# Shaping a nanobody against a DUF4258 domain-containing protein

A phenylalanine sits on a helix of the target, a DUF4258 domain-containing protein from the Patescibacteria group. Other aromatic rings, lysines and arginines surround it on helices and strands. The binder is a nanobody. All structures and binding outcomes here come from computer prediction, not measurement.

Target sequence: MAKFIQSANLFEVRSVLGKNIRTTKRYWEFIVKFKHAELENKLPEVLKTIQKAQFVYQDTEHKEIFLYYYKINKHWICAVCRHLSQDGFLVTAYLTAKSKRRGIKVWPKKK

Starting nanobody: QVQLQESGGGLVQAGGSLRLSCAASGNISSFYDMGWYRQAPGKEREFVAAIDFDGNTYYADSVKGRFTISRDNAKNTVYLQMNSLKPEDTAVYYCASEAEGYWGQGTQVTVSS

Co-folded model of the target and the binder:
Amino acid sequence: MAKFIQSANLFEVRSVLGKNIRTTKRYWEFIVKFKHAELENKLPEVLKTIQKAQFVYQDTEHKEIFLYYYKINKHWICAVCRHLSQDGFLVTAYLTAKSKRRGIKVWPKKK
Amino acid sequence: QVQLQESGGGLVQAGGSLRLSCAASGNISSFYDMGWYRQAPGKEREFVAAIDFDGNTYYADSVKGRFTISRDNAKNTVYLQMNSLKPEDTAVYYCASEAEGYWGQGTQVTVSS
């Protein structure tokens, strides 16, 4: 029988959509080491992106996936999060020169 | 929820091979990084290998070239083929989706010299 073990080094922020999004130090280090080295030392900026995103898109194929965008200097940060019923978690993040908006825009809200 | 169950651990002589399996129940999305971690007594848990939805694989330097991670999406199962095993590979091996906080209970691998 599988059991769930959660890391003691948890980081959690409340997103612009009101969802609590978590990540761990170990998973963040994996992202930086193996996938997106350009994000080294930028966890605060990724967390800010979730908290204060200028745009958020919901993926059309995976409706639980939300892409949070925030512009810092000349680049955008995209934080990709999976929303669960009560909370969510950071799946990945990256820098991009353009906001490549995919899916349906859910933030800012319609007038 | 995702539930993870490891199997395939055991005792093997140095130079030998083992294949670990991790059966997952629930949805494994394109954004999961499923992986294997290990913990030897008195040491911190360390990354071993991961595979993402697109099939890209990632390895710790200590196992690169000897271990191969793979996935069978039809069976919701992730595998770790461990070849050329060394005594320093002795550990409890955990299957995980660390991004989501899901961990298996672990399977012991013991490599005798």
């Amino acid at each position: 029988m599988a059991k769930f073990i959660q890391s003691a080094n948890l980081f959690e922020v409340r997103s612009v959509l009101g969802k609590n999004i978590r990540t761990t130090k170990r998973y963040w280090e994996f992202i930086v080491k193996f996938k997106h080295a350009e994000l080294e030392n930028k966890l605060p900026e990724v967390l800010k992106t979730i908290q204060k995103a200028q745009f958020v898109y919901q993926d059309t194929e995976h409706k639980e996936i939300f892409l949070y965008y925030y512009k810092i200097n000349k680049h955008w940060i995209c934080a990709v999060c999976r929303h669960l019923s009560q909370d969510g978690f950071l799946v990945t993040a990256y820098l991009t020169a353009k906001s490549k908006r995919r899916g349906i825009k859910v933030w800012p809200k319609k007038k | 929820q995702v539930q993870l169950q490891e199997s395939g651990g055991g005792l093997v002589q140095a130079g030998g091979s083992l294949r670990l399996s991790c059966a997952a129940s629930g949805n494994i999305s394109s954004f999961y990084d499923m992986g294997w971690y290990r913990q030897a007594p008195g040491k911190e848990r360390e990354f071993v290998a991961a595979i993402d939805f697109d099939g890209n694989t990632y390895y710790a330097d200590s196992v690169k070239g000897r271990f191969t991670i793979s996935r069978d999406n039809a069976k919701n199962t992730v595998y770790l083929q461990m070849n050329s095993l060394k005594p320093e590979d002795t550990a409890v091996y955990y299957c995980a989706s660390e991004a989501e906080g899901y961990w298996g209970q672990g399977t012991q691998v013991t490599v005798s010299s």

Numbering runs sequentially along each chain, without an antibody scheme. Mutations are always in the binder, whose variable loops are CDR1, CDR2 and CDR3.

## N27P/Y58E

What does N27P/Y58E do to predicted binding? It impairs it, and no reliable pose emerges. N27 in CDR1 has no steady contact, but Y58 in CDR2 lies against target F30, F34 and K35. Glutamate is probably a poor partner for those rings, though proline may also disturb CDR1.

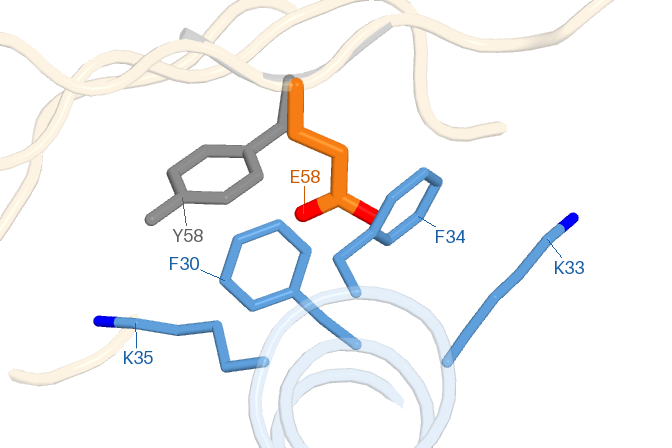
Y58E, overlaid on the earlier pose near target F30, F34 and K35, with the old side chain gray, the new orange and target residues blue. Throughout, dashed lines are the polar contacts of just the one model drawn; the discussion ignores those that don't recur across predictions.

## D52Q/E98P

Does D52Q/E98P outperform the best design so far, still the starting nanobody? No, it is predicted to underperform, and its placement is uncertain. D52 in CDR2 only grazes target K35. E98 in CDR3 hydrogen-bonds to target T24, rests against Y27 and forms a salt bridge with R26. Proline cannot supply those polar bonds and may constrain the loop.

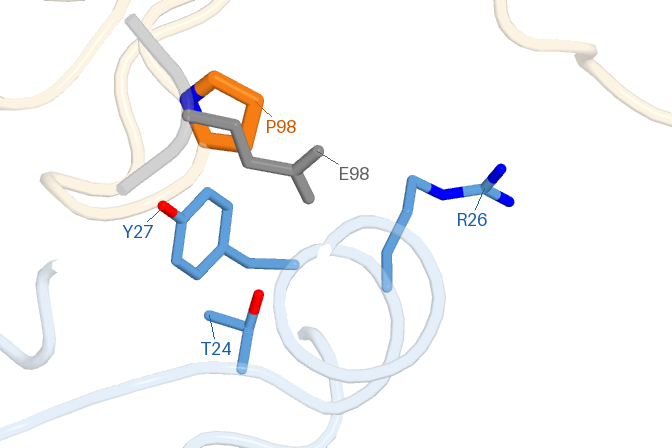
E98P beside target T24, R26 and Y27.

## Y58K/Y59T

Would Y58K/Y59T compromise the binder's hold? Yes, severely, according to the prediction, which finds no convincing pose. In CDR2, Y59 only brushes target F34, so the likelier cause is replacing the Y58 ring with a positive charge near target K35.

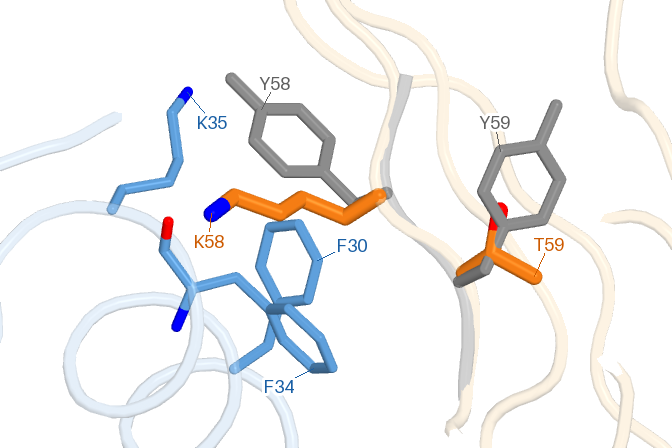
Y58K/Y59T, overlaid on the earlier pose near target F30, F34 and K35.

## Y32N/E98M

Is Y32N/E98M a help or a hindrance? A large predicted help, and it becomes the best design so far. Position 32 in CDR1 loses its contact with target R82. Position 98 gives up its bonds to target T24 and R26, and the methionine nestles against Y27 and F30. Framework W103 also gains contact with target R26. A flexible, nonpolar chain plausibly suits the rings better than a charge, although the two mutations share the credit.

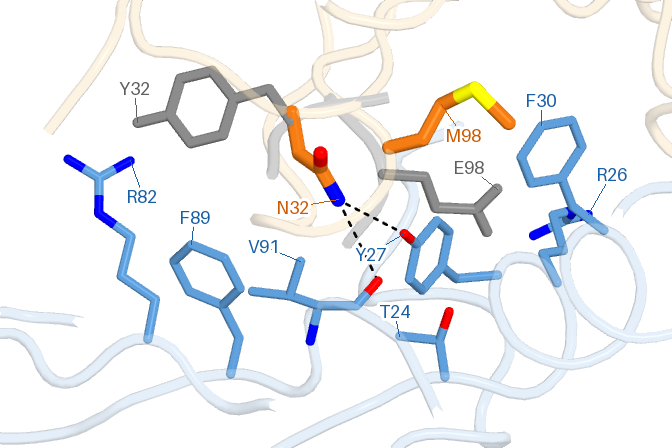
Y32N/E98M with target T24, R26, Y27, F30 and R82.

## A50Y/A99Y

Does A50Y/A99Y hurt or help? It hurts predicted binding badly. Position 50 in CDR2 keeps target F30 and adds hydrogen bonds to Y27 and K35. Position 99 in CDR3 keeps target Y27 and F89 and adds V91. However, binder D33 no longer rests against target Y27. The added contacts do not explain the loss, though bulky rings may crowd spaces that suit alanine.

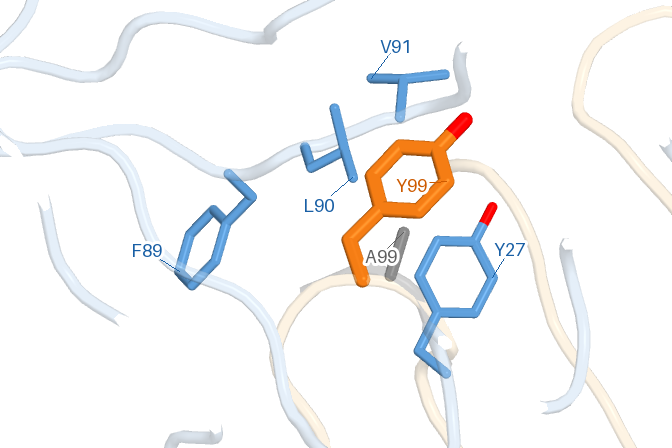
A99Y among target Y27, F89, L90 and V91.

## D52Y/M98F

Is it true that D52Y/M98F would impair recognition? True: the prediction is far poorer, with no dependable pose. In the best design so far, D52 forms a salt bridge with target K35, which tyrosine cannot do. Phenylalanine may also be too rigid to follow methionine between target Y27 and F30.

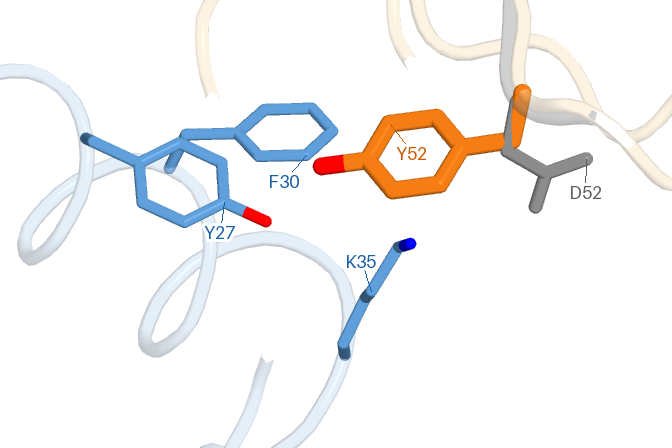
D52Y, overlaid on the earlier pose near target Y27, F30 and K35.

## A99P/G101L

How does A99P/G101L affect predicted binding? It impairs it greatly. In CDR3, P99 retains target Y27 and F89, while L101 reaches R26, where glycine had no steady contact. The binder shifts, gaining contacts with target V91 and R22, but A50 leaves target F30, E100 leaves F89 and W103 leaves R26. Both mutations restrict the backbone, which may reshape the loop.

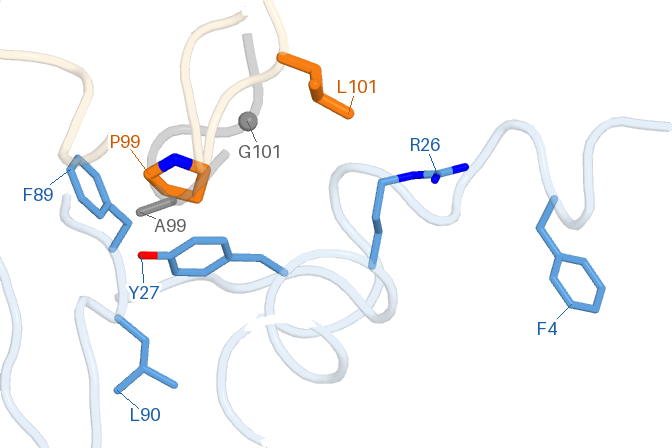
A99P/G101L near target R26, Y27 and F89.

## S30G/Y59I

Does S30G/Y59I outperform the best design so far? No, they are predicted to perform alike, and the pair is not kept. G30 in CDR1 just skims target R82, where serine had no steady contact. I59 brushes target F34 as tyrosine did. Both positions appear peripheral.

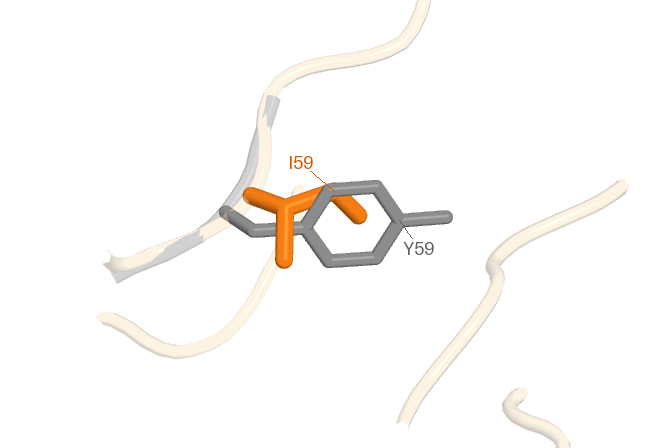
Y59I, with no target residue close enough to be drawn.

## D33L/Y59I

Would D33L/Y59I loosen the hold? Unlikely; it is predicted to tighten, making this the best design so far. D33 in CDR1 had a hydrogen bond to target Y27 and a salt bridge with K35. Leucine instead leans on target F30. Binder D52 also loses its salt bridge with K35, while Y58 gains a hydrogen bond to it. Since I59 remains marginal and was in the previous neutral pair, nonpolar contact at 33 is the likelier source of the gain.

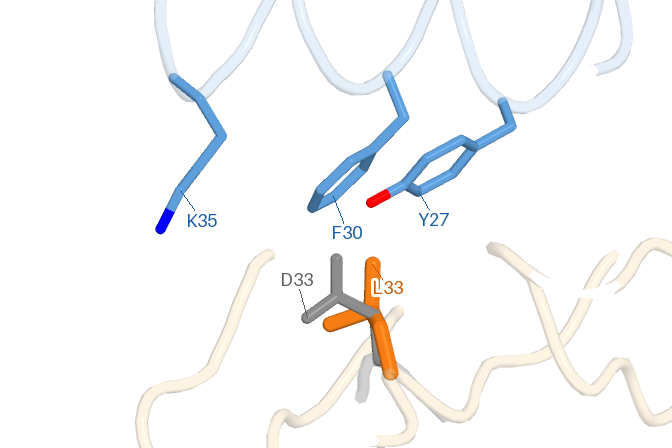
D33L beside target Y27, F30 and K35.

## Y58F/E100Y

What is the verdict on Y58F/E100Y? A large predicted hindrance. F58 keeps the ring contacts but lacks the hydroxyl for bonding to target K35. In CDR3, E100 touched target F89 and made a backbone hydrogen bond with R22; tyrosine touches both without that bond. The pose moves, bringing N32 onto target R82 and F89 and taking M98 off Y27. Either mutation could be responsible.

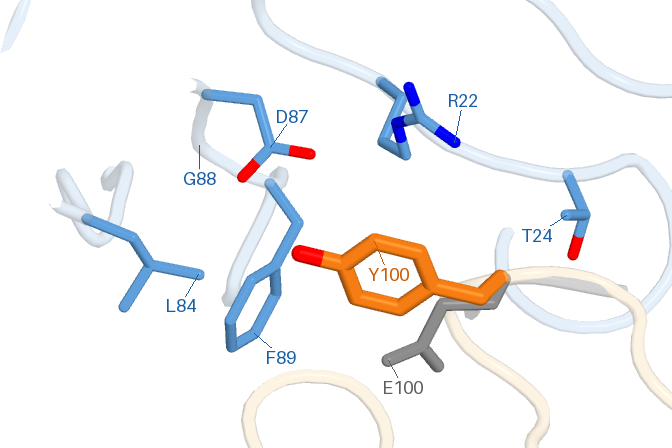
E100Y near target R22 and F89, with the old binder overlaid on the new pose.

## F31R/N32I

Does F31R/N32I hurt or help predicted binding? Neither, and it is left behind. In CDR1, position 31 loses contact with target H62 and I65, while 32 has no steady partner before or after. Framework D61 gains a salt bridge with target K33. The F31 contacts seem dispensable, or else that bridge compensates.

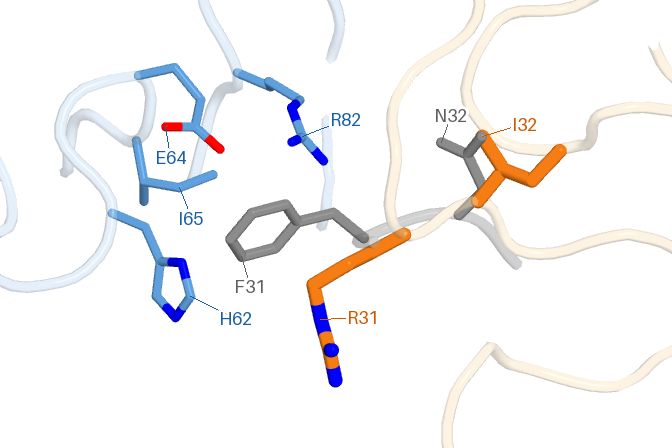
F31R/N32I with target H62, E64, I65 and R82.

## D52Y/F53H

Would D52Y/F53H impair recognition? No, recognition is predicted to improve, and this becomes the best design so far. Neither CDR2 position had a steady contact. Now Y52 lightly touches target F30 and K35, while H53 stays clear. Such faint contacts hardly explain the gain. D52Y fared differently alongside M98F, perhaps because of that partner, or because D52 then had a salt bridge to lose.

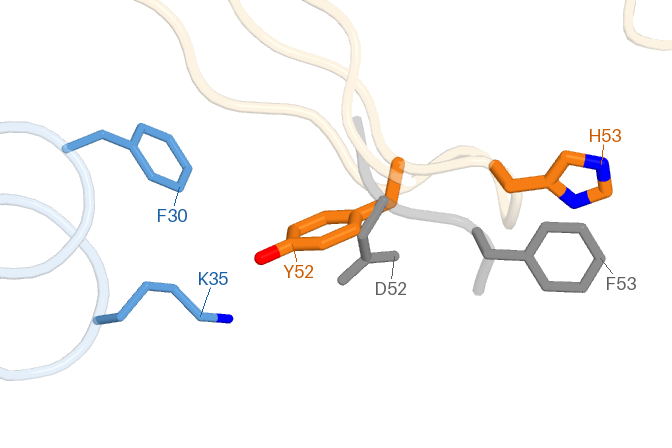
D52Y/F53H near target F30 and K35.

## L33F/Y52P

What happens to predicted binding with L33F/Y52P? It weakens. F33 extends beyond leucine's contact with target F30 to Y27 and K35, P52 loses tyrosine's light contacts, and the binder repositions. The larger ring may push it aside, or proline may distort CDR2.

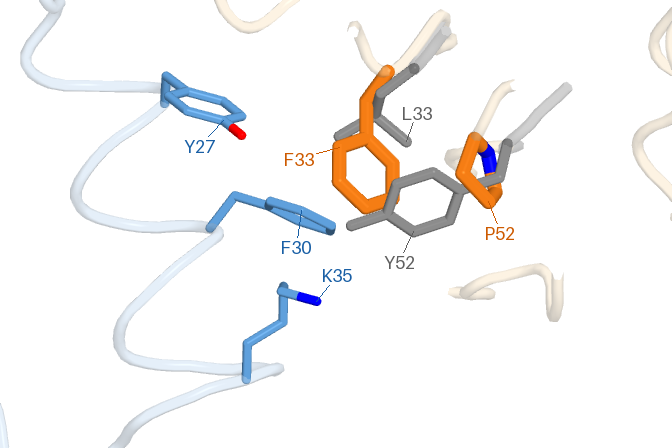
L33F/Y52P beside target Y27, F30 and K35.

## M98E/E100S

Does M98E/E100S beat the best design so far? No, it is predicted to fall far short, without a trustworthy pose. Restoring glutamate removes the methionine that lay against target Y27 and F30, while serine shortens the side chain beside F89. This fits a preference for methionine at 98 without isolating it.

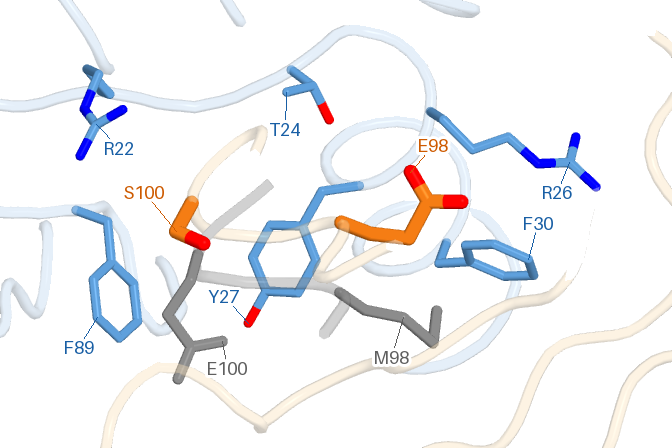
M98E/E100S near target R22, Y27, F30 and F89.

## S30G/Y58T

Would S30G/Y58T compromise the hold? Yes, the predicted loss is large. Position 30 still skims target R82, and T58 retains target F30, F34 and the hydrogen bond to K35. Yet the binder shifts: despite new bonds to target S7, E44 and R45 lose their bonds to R26, and Y102 its bond to R22. S30G was in a neutral pair earlier, so suspicion falls on threonine, whose shorter reach may pull the binder out of place.

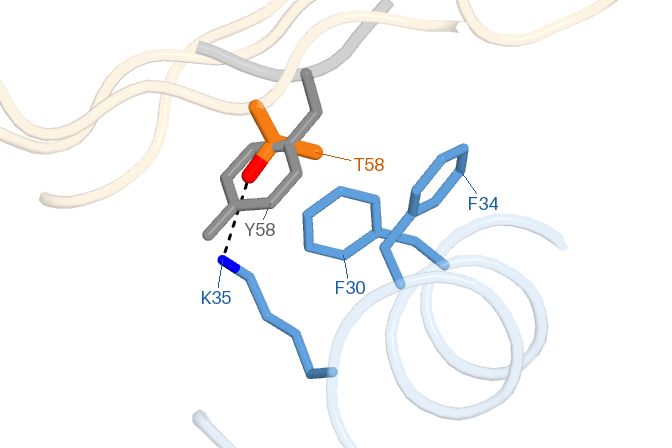
Y58T against target F30, F34 and K35.

## A99L/E100Y

Is A99L/E100Y a help or a hindrance? The prediction makes it a serious hindrance. L99 keeps target Y27 but loses F89. Y100 touches F89 but loses the backbone bond with target R22. Binder M98 also leaves target Y27, and Y102 loses R22. Extra bulk probably unseats CDR3.

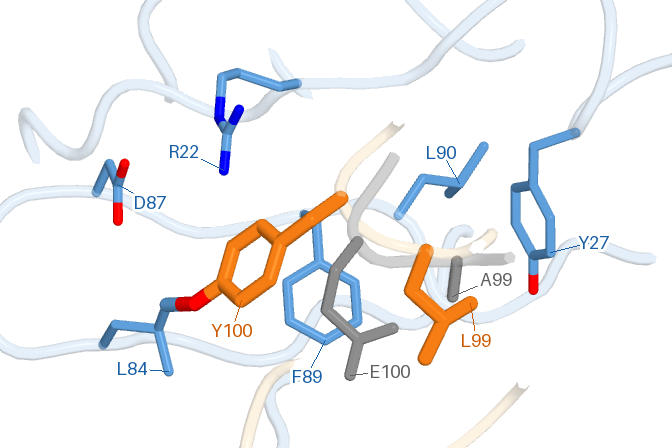
A99L/E100Y near target R22, Y27 and F89.

## L33K/Y102P

Does L33K/Y102P hurt or help? It hurts predicted binding greatly, leaving no credible pose. Lysine puts a charge where leucine met target F30, near the positive K35. Proline in CDR3 removes the tyrosine that hydrogen-bonded to target R22. Either could be costly.

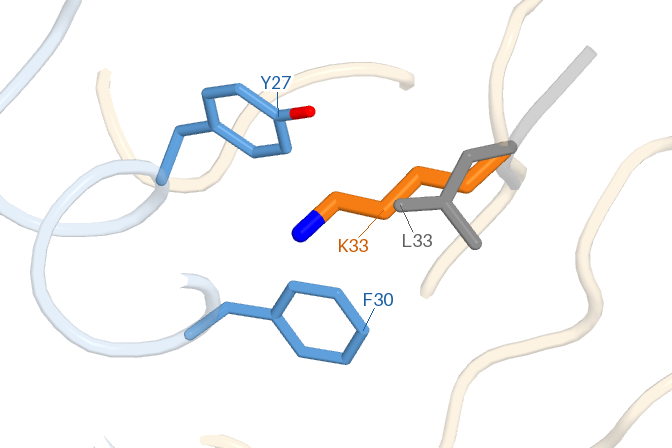
L33K, overlaid on the earlier pose near target Y27 and F30.

## What this target wants

The best design overall carries Y32N/E98M, D33L/Y59I and D52Y/F53H. It is predicted to bind far better than the start, with a confidently modelled interface.

Final nanobody: QVQLQESGGGLVQAGGSLRLSCAASGNISSFNLMGWYRQAPGKEREFVAAIYHDGNTYIADSVKGRFTISRDNAKNTVYLQMNSLKPEDTAVYYCASMAEGYWGQGTQVTVSS

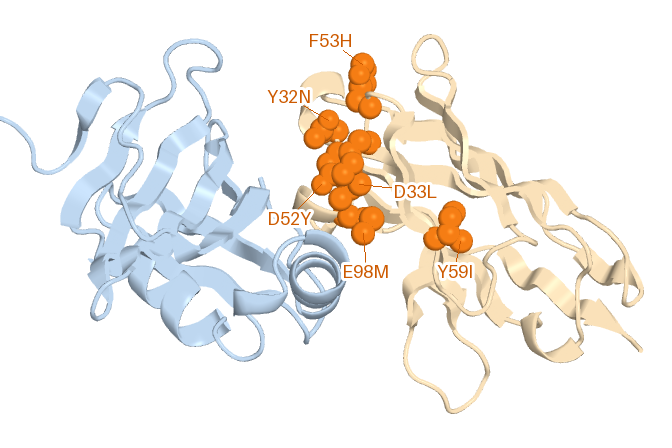
The final complex, with the target pale blue, the binder pale orange and side chains that differ from the start as orange spheres.

The predictions favor nonpolar cover for target Y27, F30 and F34, supplied by binder L33, F47, A50, Y58 and M98. Leucine at 33 and methionine at 98 appear preferable to charges or phenylalanine. Tyrosine at 58 offers both a ring and a hydrogen bond to target K35, and every variant replacing it fares worse. Small alanines appear to suit 50 and 99, the latter meeting target Y27 and F89.

Around this core, the predictions favor keeping E100 and Y102 bonded to target R22. Framework Y37, E44, R45 and W103 surround target R26, though they are never mutated. Positions 30 to 32 and 59 seem tolerant, and Y52/H53 is favored as a pair.

Since mutations come in pairs, these individual preferences are inferences. With that caution, the predictions argue against loop prolines, extra bulk at 50 or 99 to 101, and charges against the aromatic patch, even where a salt bridge is available.